A small protein that binds VapC39 from Mycobacterium tuberculosis at this site has to deal with mixed chemistry. Nonpolar side chains on the target's helices sit beside serines, threonines and loops with exposed backbone. Covering the greasy parts is generally favorable, but every polar group buried along with them gives up its water and needs a new partner.

Target sequence: MTALLDVNVLIALGWPNHVHHAAAQRWFTQFSSNGWATTPITEAGYVRISSNRSVMQVSTTPAIAIAQLAAMTSLAGHTFWPDDVPLIVGSAGDRDAVSNHRRVTDCHLIALAARYGGRLVTFDAALADSASAGLVEVL

Starting minibinder, 72 residues: MDRNGMLKFAISLSGIFSTMKDKGIKVSPSLFSPERLKTIRDVLKELSEHIEEFPEILQKIIRDLKEDFDNN

Modelled complex:
């Protein structure tokens, strides 16, 4: 199954000085050729967070982050997933699952993974507890 | 480390080096532990031996990194 990489995994993967870089790099080395994905939300998140001085110890510029992301998406196994699952057409059950304003994006990424027959890969263990079996992989 | 993993590692290094250069910081092998430096050199050697197989965006990254480590 193709792996949608959450923003926190992309950041860890992209920057060697990140505390989780080694884990993200090991995952990528072992599994990326089986298929991995980005979507507009995760790509924008990568650029925004990489260039944020309040988050990154050594922040970059948006232009450098975009160039780096362009190189990463040229690697084997990459697929781009359009952001084509609207929140506003979800069922009542889906709307109830979005119970925390900080979880809106996470729930949307899980919905994209389900739509494309893949899974969301994340460092956020709490997210796995709230998702259907097999839809979330925690690193 | 497989080829996709080695290419990803090189992309990460390129991002760090580009960021340092943008900030006016001189890039140098002395920034890395001997263990990491060996890994970097081994990866760049392997990638360079196959450089013609890669898309141009990746070829440029590999060449620029080699230049940075060869010119220290």
């Amino acid at each position: 199954m193709t792996a949608l990489l959450d923003v926190n995994v992309l950041i860890a993967l992209g920057w060697p000085n990140h505390v989780h870089h080694a884990a993200a790099q090991r995952w990528f080395t072992q599994f990326s050729s089986n298929g991995w994905a980005t979507t507009p939300i995760t790509e924008a998140g990568y650029v925004r967070i990489s260039s944020n001085r309040s988050v990154m110890q050594v922040s970059t510029t948006p232009a450098i982050a975009i160039a780096q992301l362009a190189a990463m998406t040229s690697l084997a196994g990459h697929t781009f997933w359009p952001d084509d699952v609207p929140l506003i057409v979800g069922s009542a059950g889906d709307r109830d699952a979005v119970s925390n304003h900080r979880r809106v994006t996470d729930c949307h990424l899980i919905a994209l993974a389900a739509r494309y027959g893949g899974r969301l890969v994340t460092f956020d263990a709490a997210l796995a507890d709230s998702a259907s079996a097999g839809l979330v992989e925690v690193l | 480390m497989d080829r996709n993993g080695m290419l990803k590692f090189a992309i990460s290094l390129s991002g760090i080096f580009s960021t340092m250069k943008d900030k006016g910081i001189k890039v140098s092998p002395s920034l890395f532990s001997p263990e990491r430096l060996k890994t970097i050199r081994d990866v760049l050697k392997e990638l360079s031996e196959h450089i013609e197989e890669f898309p141009e965006i990746l070829q440029k990254i590999i060449r620029d990194l080699k230049e940075d480590f060869d010119n220290n």

All structures and binding outcomes here are computed predictions, not measurements.

The binder meets the target mainly through helix 1. Its early turns lie near the target's F28, S32 and L75, and its later turns reach the target's S59, T60 and I64. From helix 3, the binder's I57 and L58 rest around the target's A71. Each trial makes one change to the working design, meaning the best binder so far, which at first is the starting sequence.

Trial 1 is I16E, and against the target it makes for a far worse predicted binder. The binder's I16, in helix 1, lies against W15 and P16 in a target loop. With glutamate there, the binder can't be placed with confidence. Trading a nonpolar contact for a charge may be more than this particular sequence can absorb.

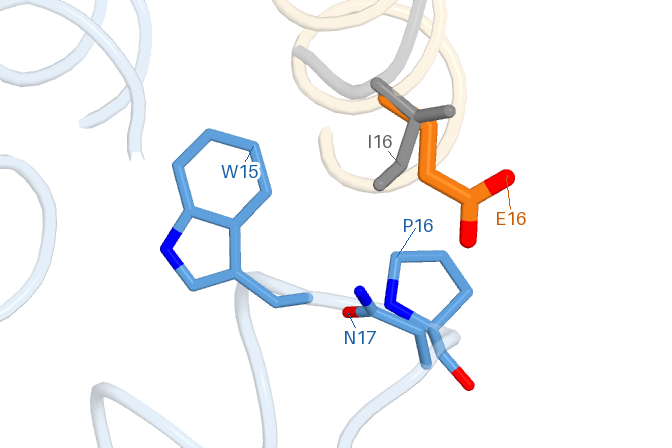
I16E is overlaid on the earlier pose, with the old side chain in gray, the new one in orange and the target's W15, P16 and N17 in blue. Dashes in these pictures mark polar contacts in a single prediction; the description keeps to bonds found in a majority of the models.

In trial 2, the L7G variant's computed affinity declines sharply relative to the working design. The binder's L7 sits early in helix 1 against the target's L75, and the variant has no reliable bound arrangement. Glycine removes the side chain and tends to loosen helices, so either effect could be responsible.

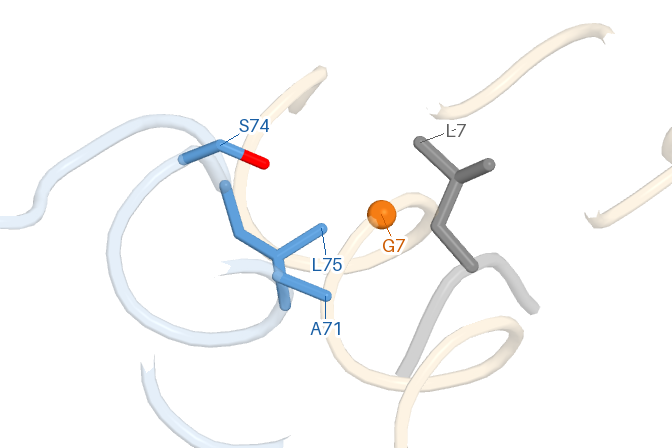
L7G is overlaid on the earlier pose beside the target's A71, S74 and L75.

Trial 3 assesses D22Y, and the variant is predicted to bind much less strongly than the working design. The binder's D22, late in helix 1, leans on the target's I64. An aromatic ring might seem a good neighbor for isoleucine, but no convincing complex emerges. Tyrosine may simply be too bulky here.

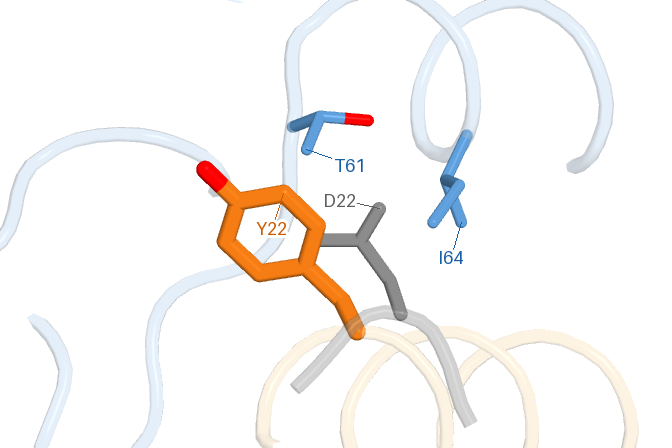
D22Y is set onto the earlier pose near the target's T61 and I64.

D2H, in trial 4, makes for a far worse binder in the prediction. The binder's D2 lies in the loop before helix 1 and only grazes the target's T29. Histidine replaces its negative charge with a larger, mostly neutral ring, and the binder's placement becomes uncertain. So faint an original contact doesn't explain so large a drop.

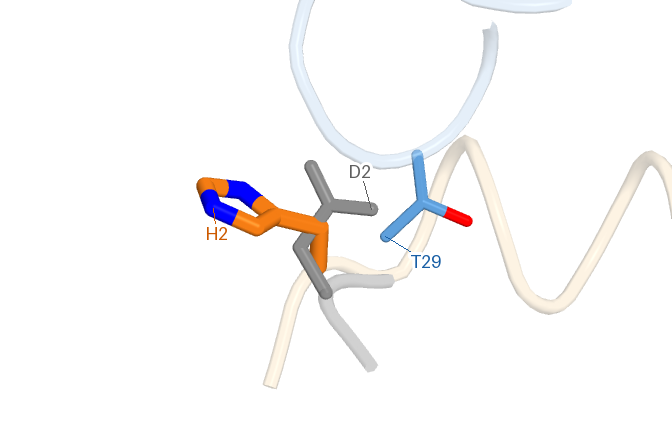
D2H is superimposed on the earlier pose next to the target's T29.

With S18A in trial 5, modelled affinity falls far below that of the working design. The binder's S18, in helix 1, touches the target's I64, while the alanine variant finds no dependable fit. Alanine usually suits both helices and nonpolar neighbors, and the serine has no hydrogen bond to the target to lose, so the contacts leave this result unexplained.

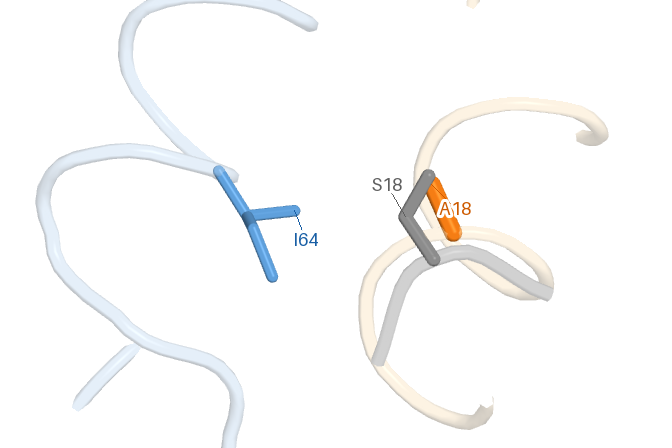
S18A is shown on the earlier pose with the target's I64.

Trial 6 tests T19H, which is expected to bind much more weakly than the working design. From helix 1, the binder's T19 both nestles against the target's T60 and hydrogen bonds to it. The histidine variant has no trustworthy position on the target. Histidine can form hydrogen bonds too, but its ring probably can't reproduce threonine's short reach and compact fit.

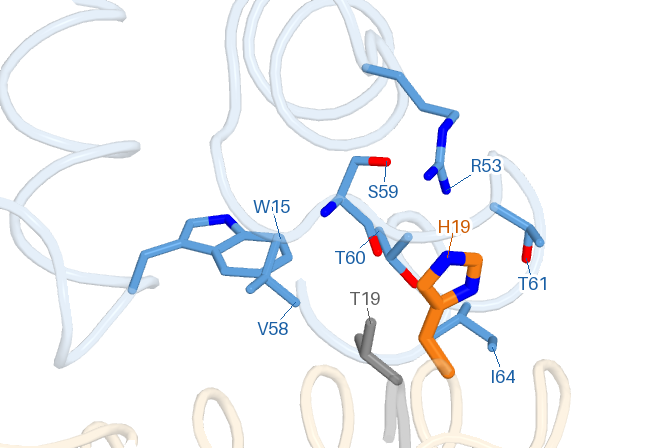
T19H is shown among target residues including W15, V58, S59, T60 and I64.

In trial 7, G15Y makes for a far worse modelled binder. The binder's G15, midway along helix 1, just brushes the target's W15, I64 and Q68. That could suggest a gap to fill, yet tyrosine leaves the complex poorly defined. A likely reading is that the helix passes too close to the target here to admit a large ring.

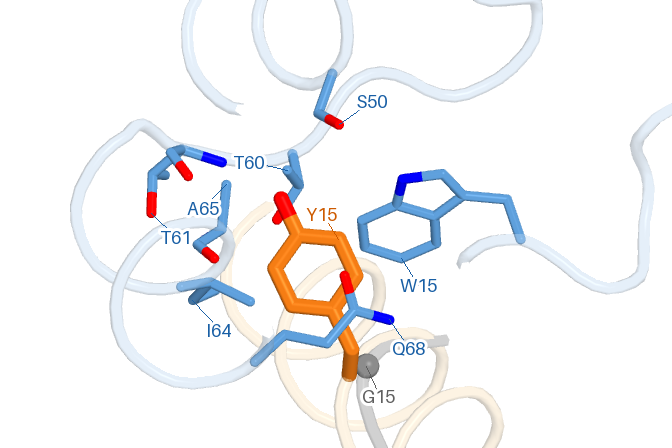
G15Y is overlaid on the earlier pose amid target residues including W15, T60, I64 and Q68.

Trial 8 brings N4M, and predicted affinity drops steeply from that of the working design. Near the start of helix 1, the binder's N4 hydrogen bonds to the target's S32 and to the backbone of A76, a residue it also rests against. Methionine has no amide to make those bonds, which may be why the variant doesn't settle into a clear binding position.

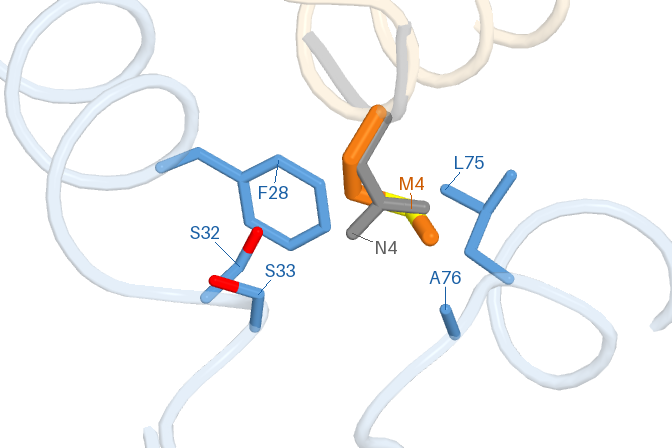
N4M is set onto the earlier pose by the target's F28, S32, S33, L75 and A76.

The I11Q variant of trial 9 is computed to bind far less strongly than the working design. The binder's I11 reaches from helix 1 into a nonpolar patch formed by the target's A71, M72 and L75. Glutamine gives no credible complex, plausibly because its amide would shed water among side chains that offer little in return.

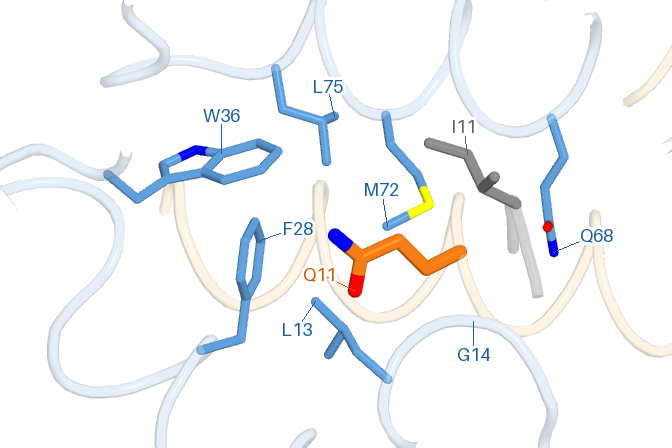
I11Q is superimposed on the earlier pose near target residues including L13, Q68, M72 and L75.

Against the target, trial 10's N4Y makes for a much poorer predicted binder. Asparagine's hydrogen bonds to the target's S32 and A76 backbone give way to an uncertain interface. Tyrosine does carry a hydroxyl, but at the far end of a rigid ring, probably too far out to serve the same partners.

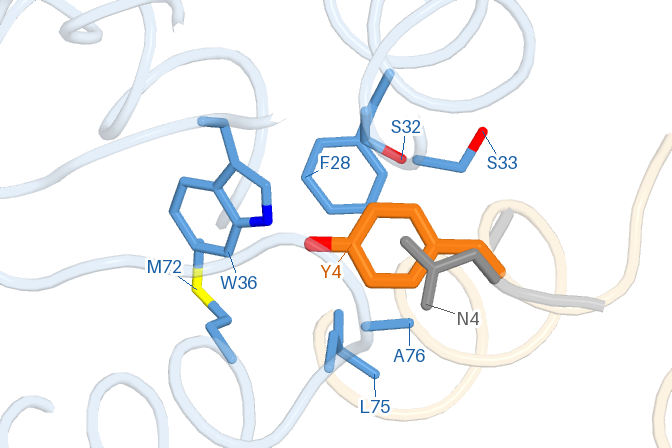
N4Y is shown on the earlier pose with target residues including F28, S32, W36 and A76.

In trial 11, the N4V variant's computed affinity declines heavily relative to the working design. Valine is close to asparagine in size, yet this variant can't be placed reliably either. Bulk alone is therefore an unlikely explanation at binder position 4, and the missing hydrogen bonds to the target's S32 and A76 are a better candidate.

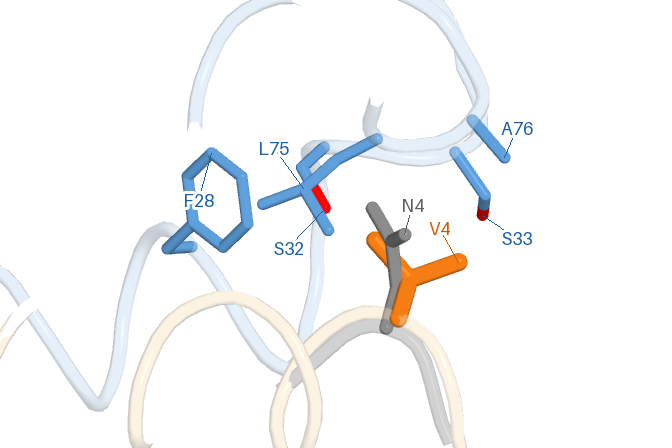
N4V is overlaid on the earlier pose beside the target's F28, S32, S33, L75 and A76.

Trial 12 assesses D2N, and the variant is predicted to bind more strongly than the working design. Where aspartate only skims the target's T29, the binder's N2 sits against it and hydrogen bonds to its backbone. Asparagine keeps roughly the same shape but can donate a hydrogen bond to a backbone carbonyl, which charged aspartate can't. Since histidine fares badly here, the amide's geometry seems to matter beyond the loss of charge. D2N joins the working design.

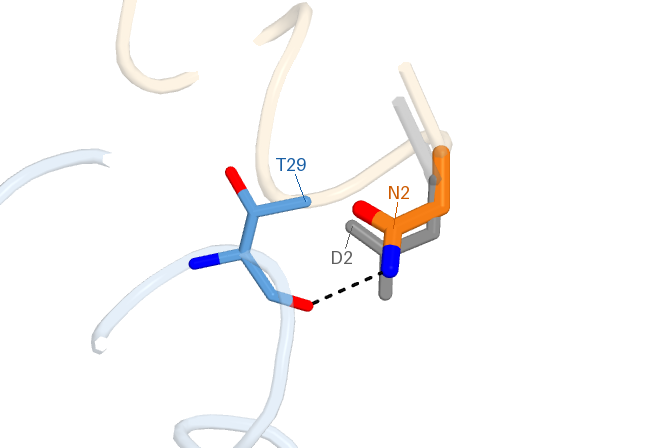
D2N is shown next to the target's T29.

Trial 13 applies I16E to the design carrying D2N, and it makes for a better predicted binder. The binder's E16 keeps contact with the target's P16 but gives up W15, and the binder's D22 loses its contact with the target's I64. Those losses don't explain a gain. The same change is far worse in trial 1, so its effect depends on the rest of the sequence. Perhaps N2 steadies the complex enough to accommodate glutamate. I16E is carried forward.

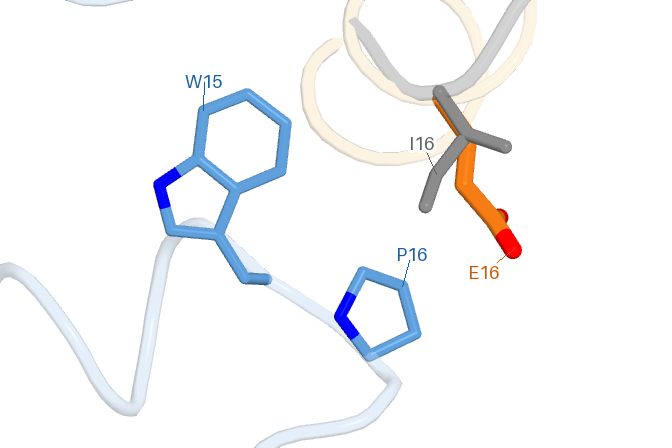
I16E is shown with the target's W15 and P16.

With N4Q in trial 14, modelled affinity falls far short of the working design's. The binder's N4 now touches the target's F28 as well as A76, and still hydrogen bonds to S32 and the A76 backbone. Glutamine offers the same amide one carbon farther out, yet yields no well-defined complex. Taken with methionine, tyrosine and valine, this suggests that the position needs both the amide and asparagine's particular length.

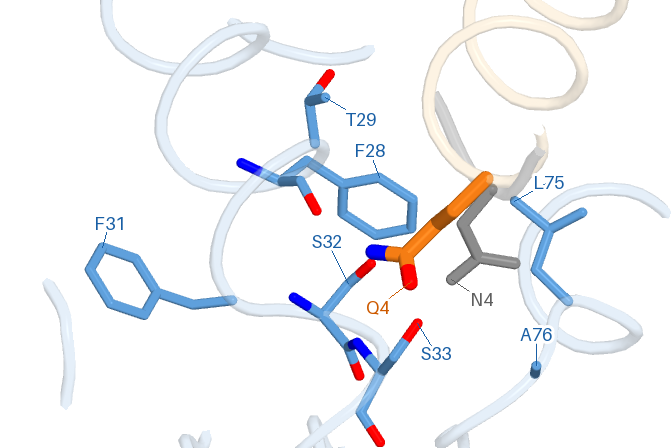
N4Q is set onto the earlier pose among target residues including F28, S32, L75 and A76.

G5A, in trial 15, leaves predicted binding about unchanged. The binder's G5, in helix 1, makes a backbone hydrogen bond to the target's Q25. Alanine instead touches the target's T29, and in helix 3 the binder's L58 loses contact with the target's L75. The gain and the losses may roughly cancel, and the working design keeps glycine.

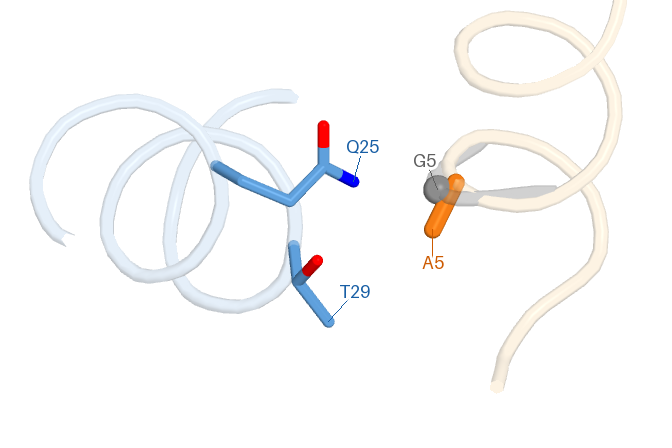
G5A is shown near the target's Q25 and T29.

In trial 16, the K8M variant's computed affinity improves over the working design. The binder's K8, in helix 1, lies against the target's L13, F28 and L75, and hydrogen bonds to Q25 and the L13 backbone. Methionine gives up those bonds, keeps the nonpolar contacts and also reaches the target's M72. In such greasy surroundings, an uncharged chain probably costs less to bury than lysine.

Other contacts shift as well and may contribute. The binder's S12 swaps a hydrogen bond to the target's G14 backbone for simple contact with that residue, and the binder's D22 returns to the target's I64. K8M is kept.

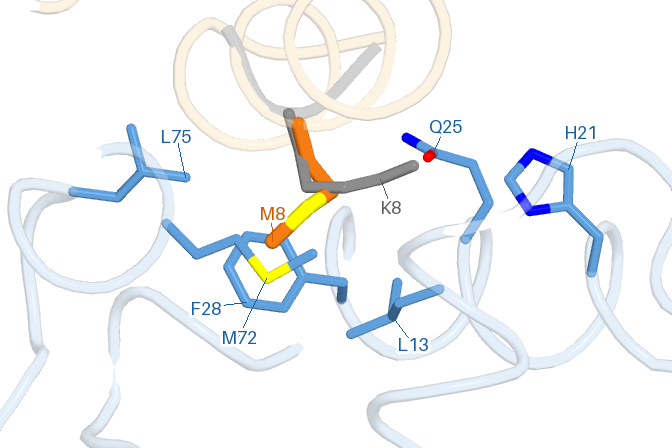
K8M is shown among the target's L13, H21, Q25, F28, M72 and L75.

Trial 17 tests K23R, which is expected to bind about as strongly as the working design. The binder's K23, late in helix 1, lies along the target's V58 and hydrogen bonds to the backbone of S59. Arginine keeps the bond and loses the V58 contact, suggesting that either long, positively charged donor can serve this loop. Lysine stays.

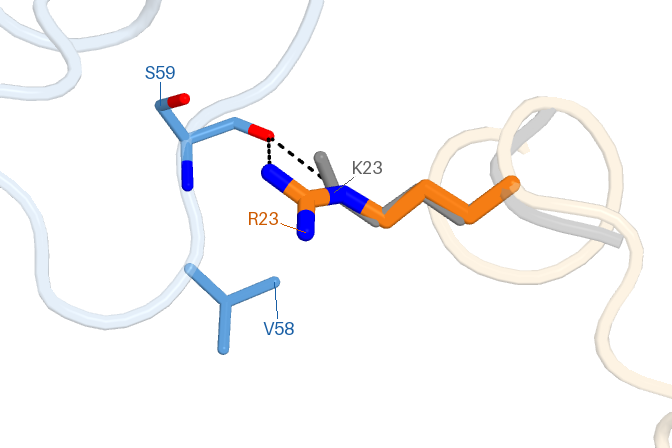
K23R is shown beside the target's V58 and S59.

The best design of the series carries D2N, K8M and I16E, and its predicted binding is far better than that of the starting design.

Final sequence: MNRNGMLMFAISLSGEFSTMKDKGIKVSPSLFSPERLKTIRDVLKELSEHIEEFPEILQKIIRDLKEDFDNN

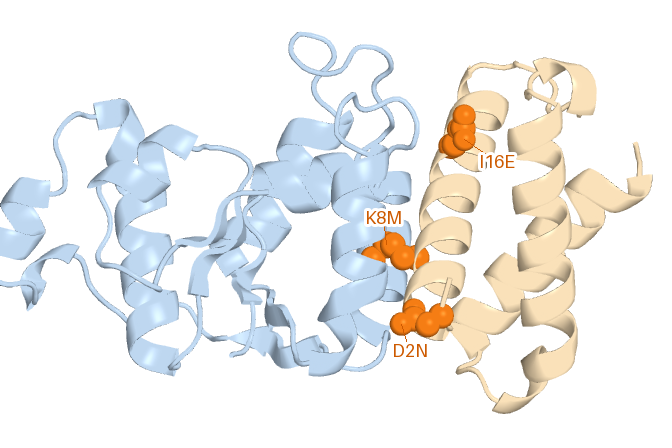
The whole final complex is shown with the target in pale blue, the binder in pale orange and the side chains that differ from the start as orange spheres.

For this target, the predictions favor a helix with a nonpolar center and closely fitted polar groups toward each end. The binder's L7, M8 and I11 cover the patch formed by the target's L13, F28, A71, M72 and L75, with the binder's untested I57 and L58 alongside. Methionine is preferred to lysine at position 8, while glycine at 7 and glutamine at 11 are choices to avoid.

At one end, the predictions favor asparagine at binder position 2, for the target's T29 backbone, and at position 4, for the target's S32 and A76 backbone, where even glutamine is no substitute. At the other end, they favor threonine at 19 for the target's T60, and accept lysine or arginine at 23 for the target's S59 backbone. Serine is preferred to alanine at 18, glycine or alanine will do at 5, and the rings tried at 2, 4, 15, 19 and 22 all fare badly. Glutamate at 16 is favored only once N2 is present, so a preference seen in one sequence is worth checking again in the next.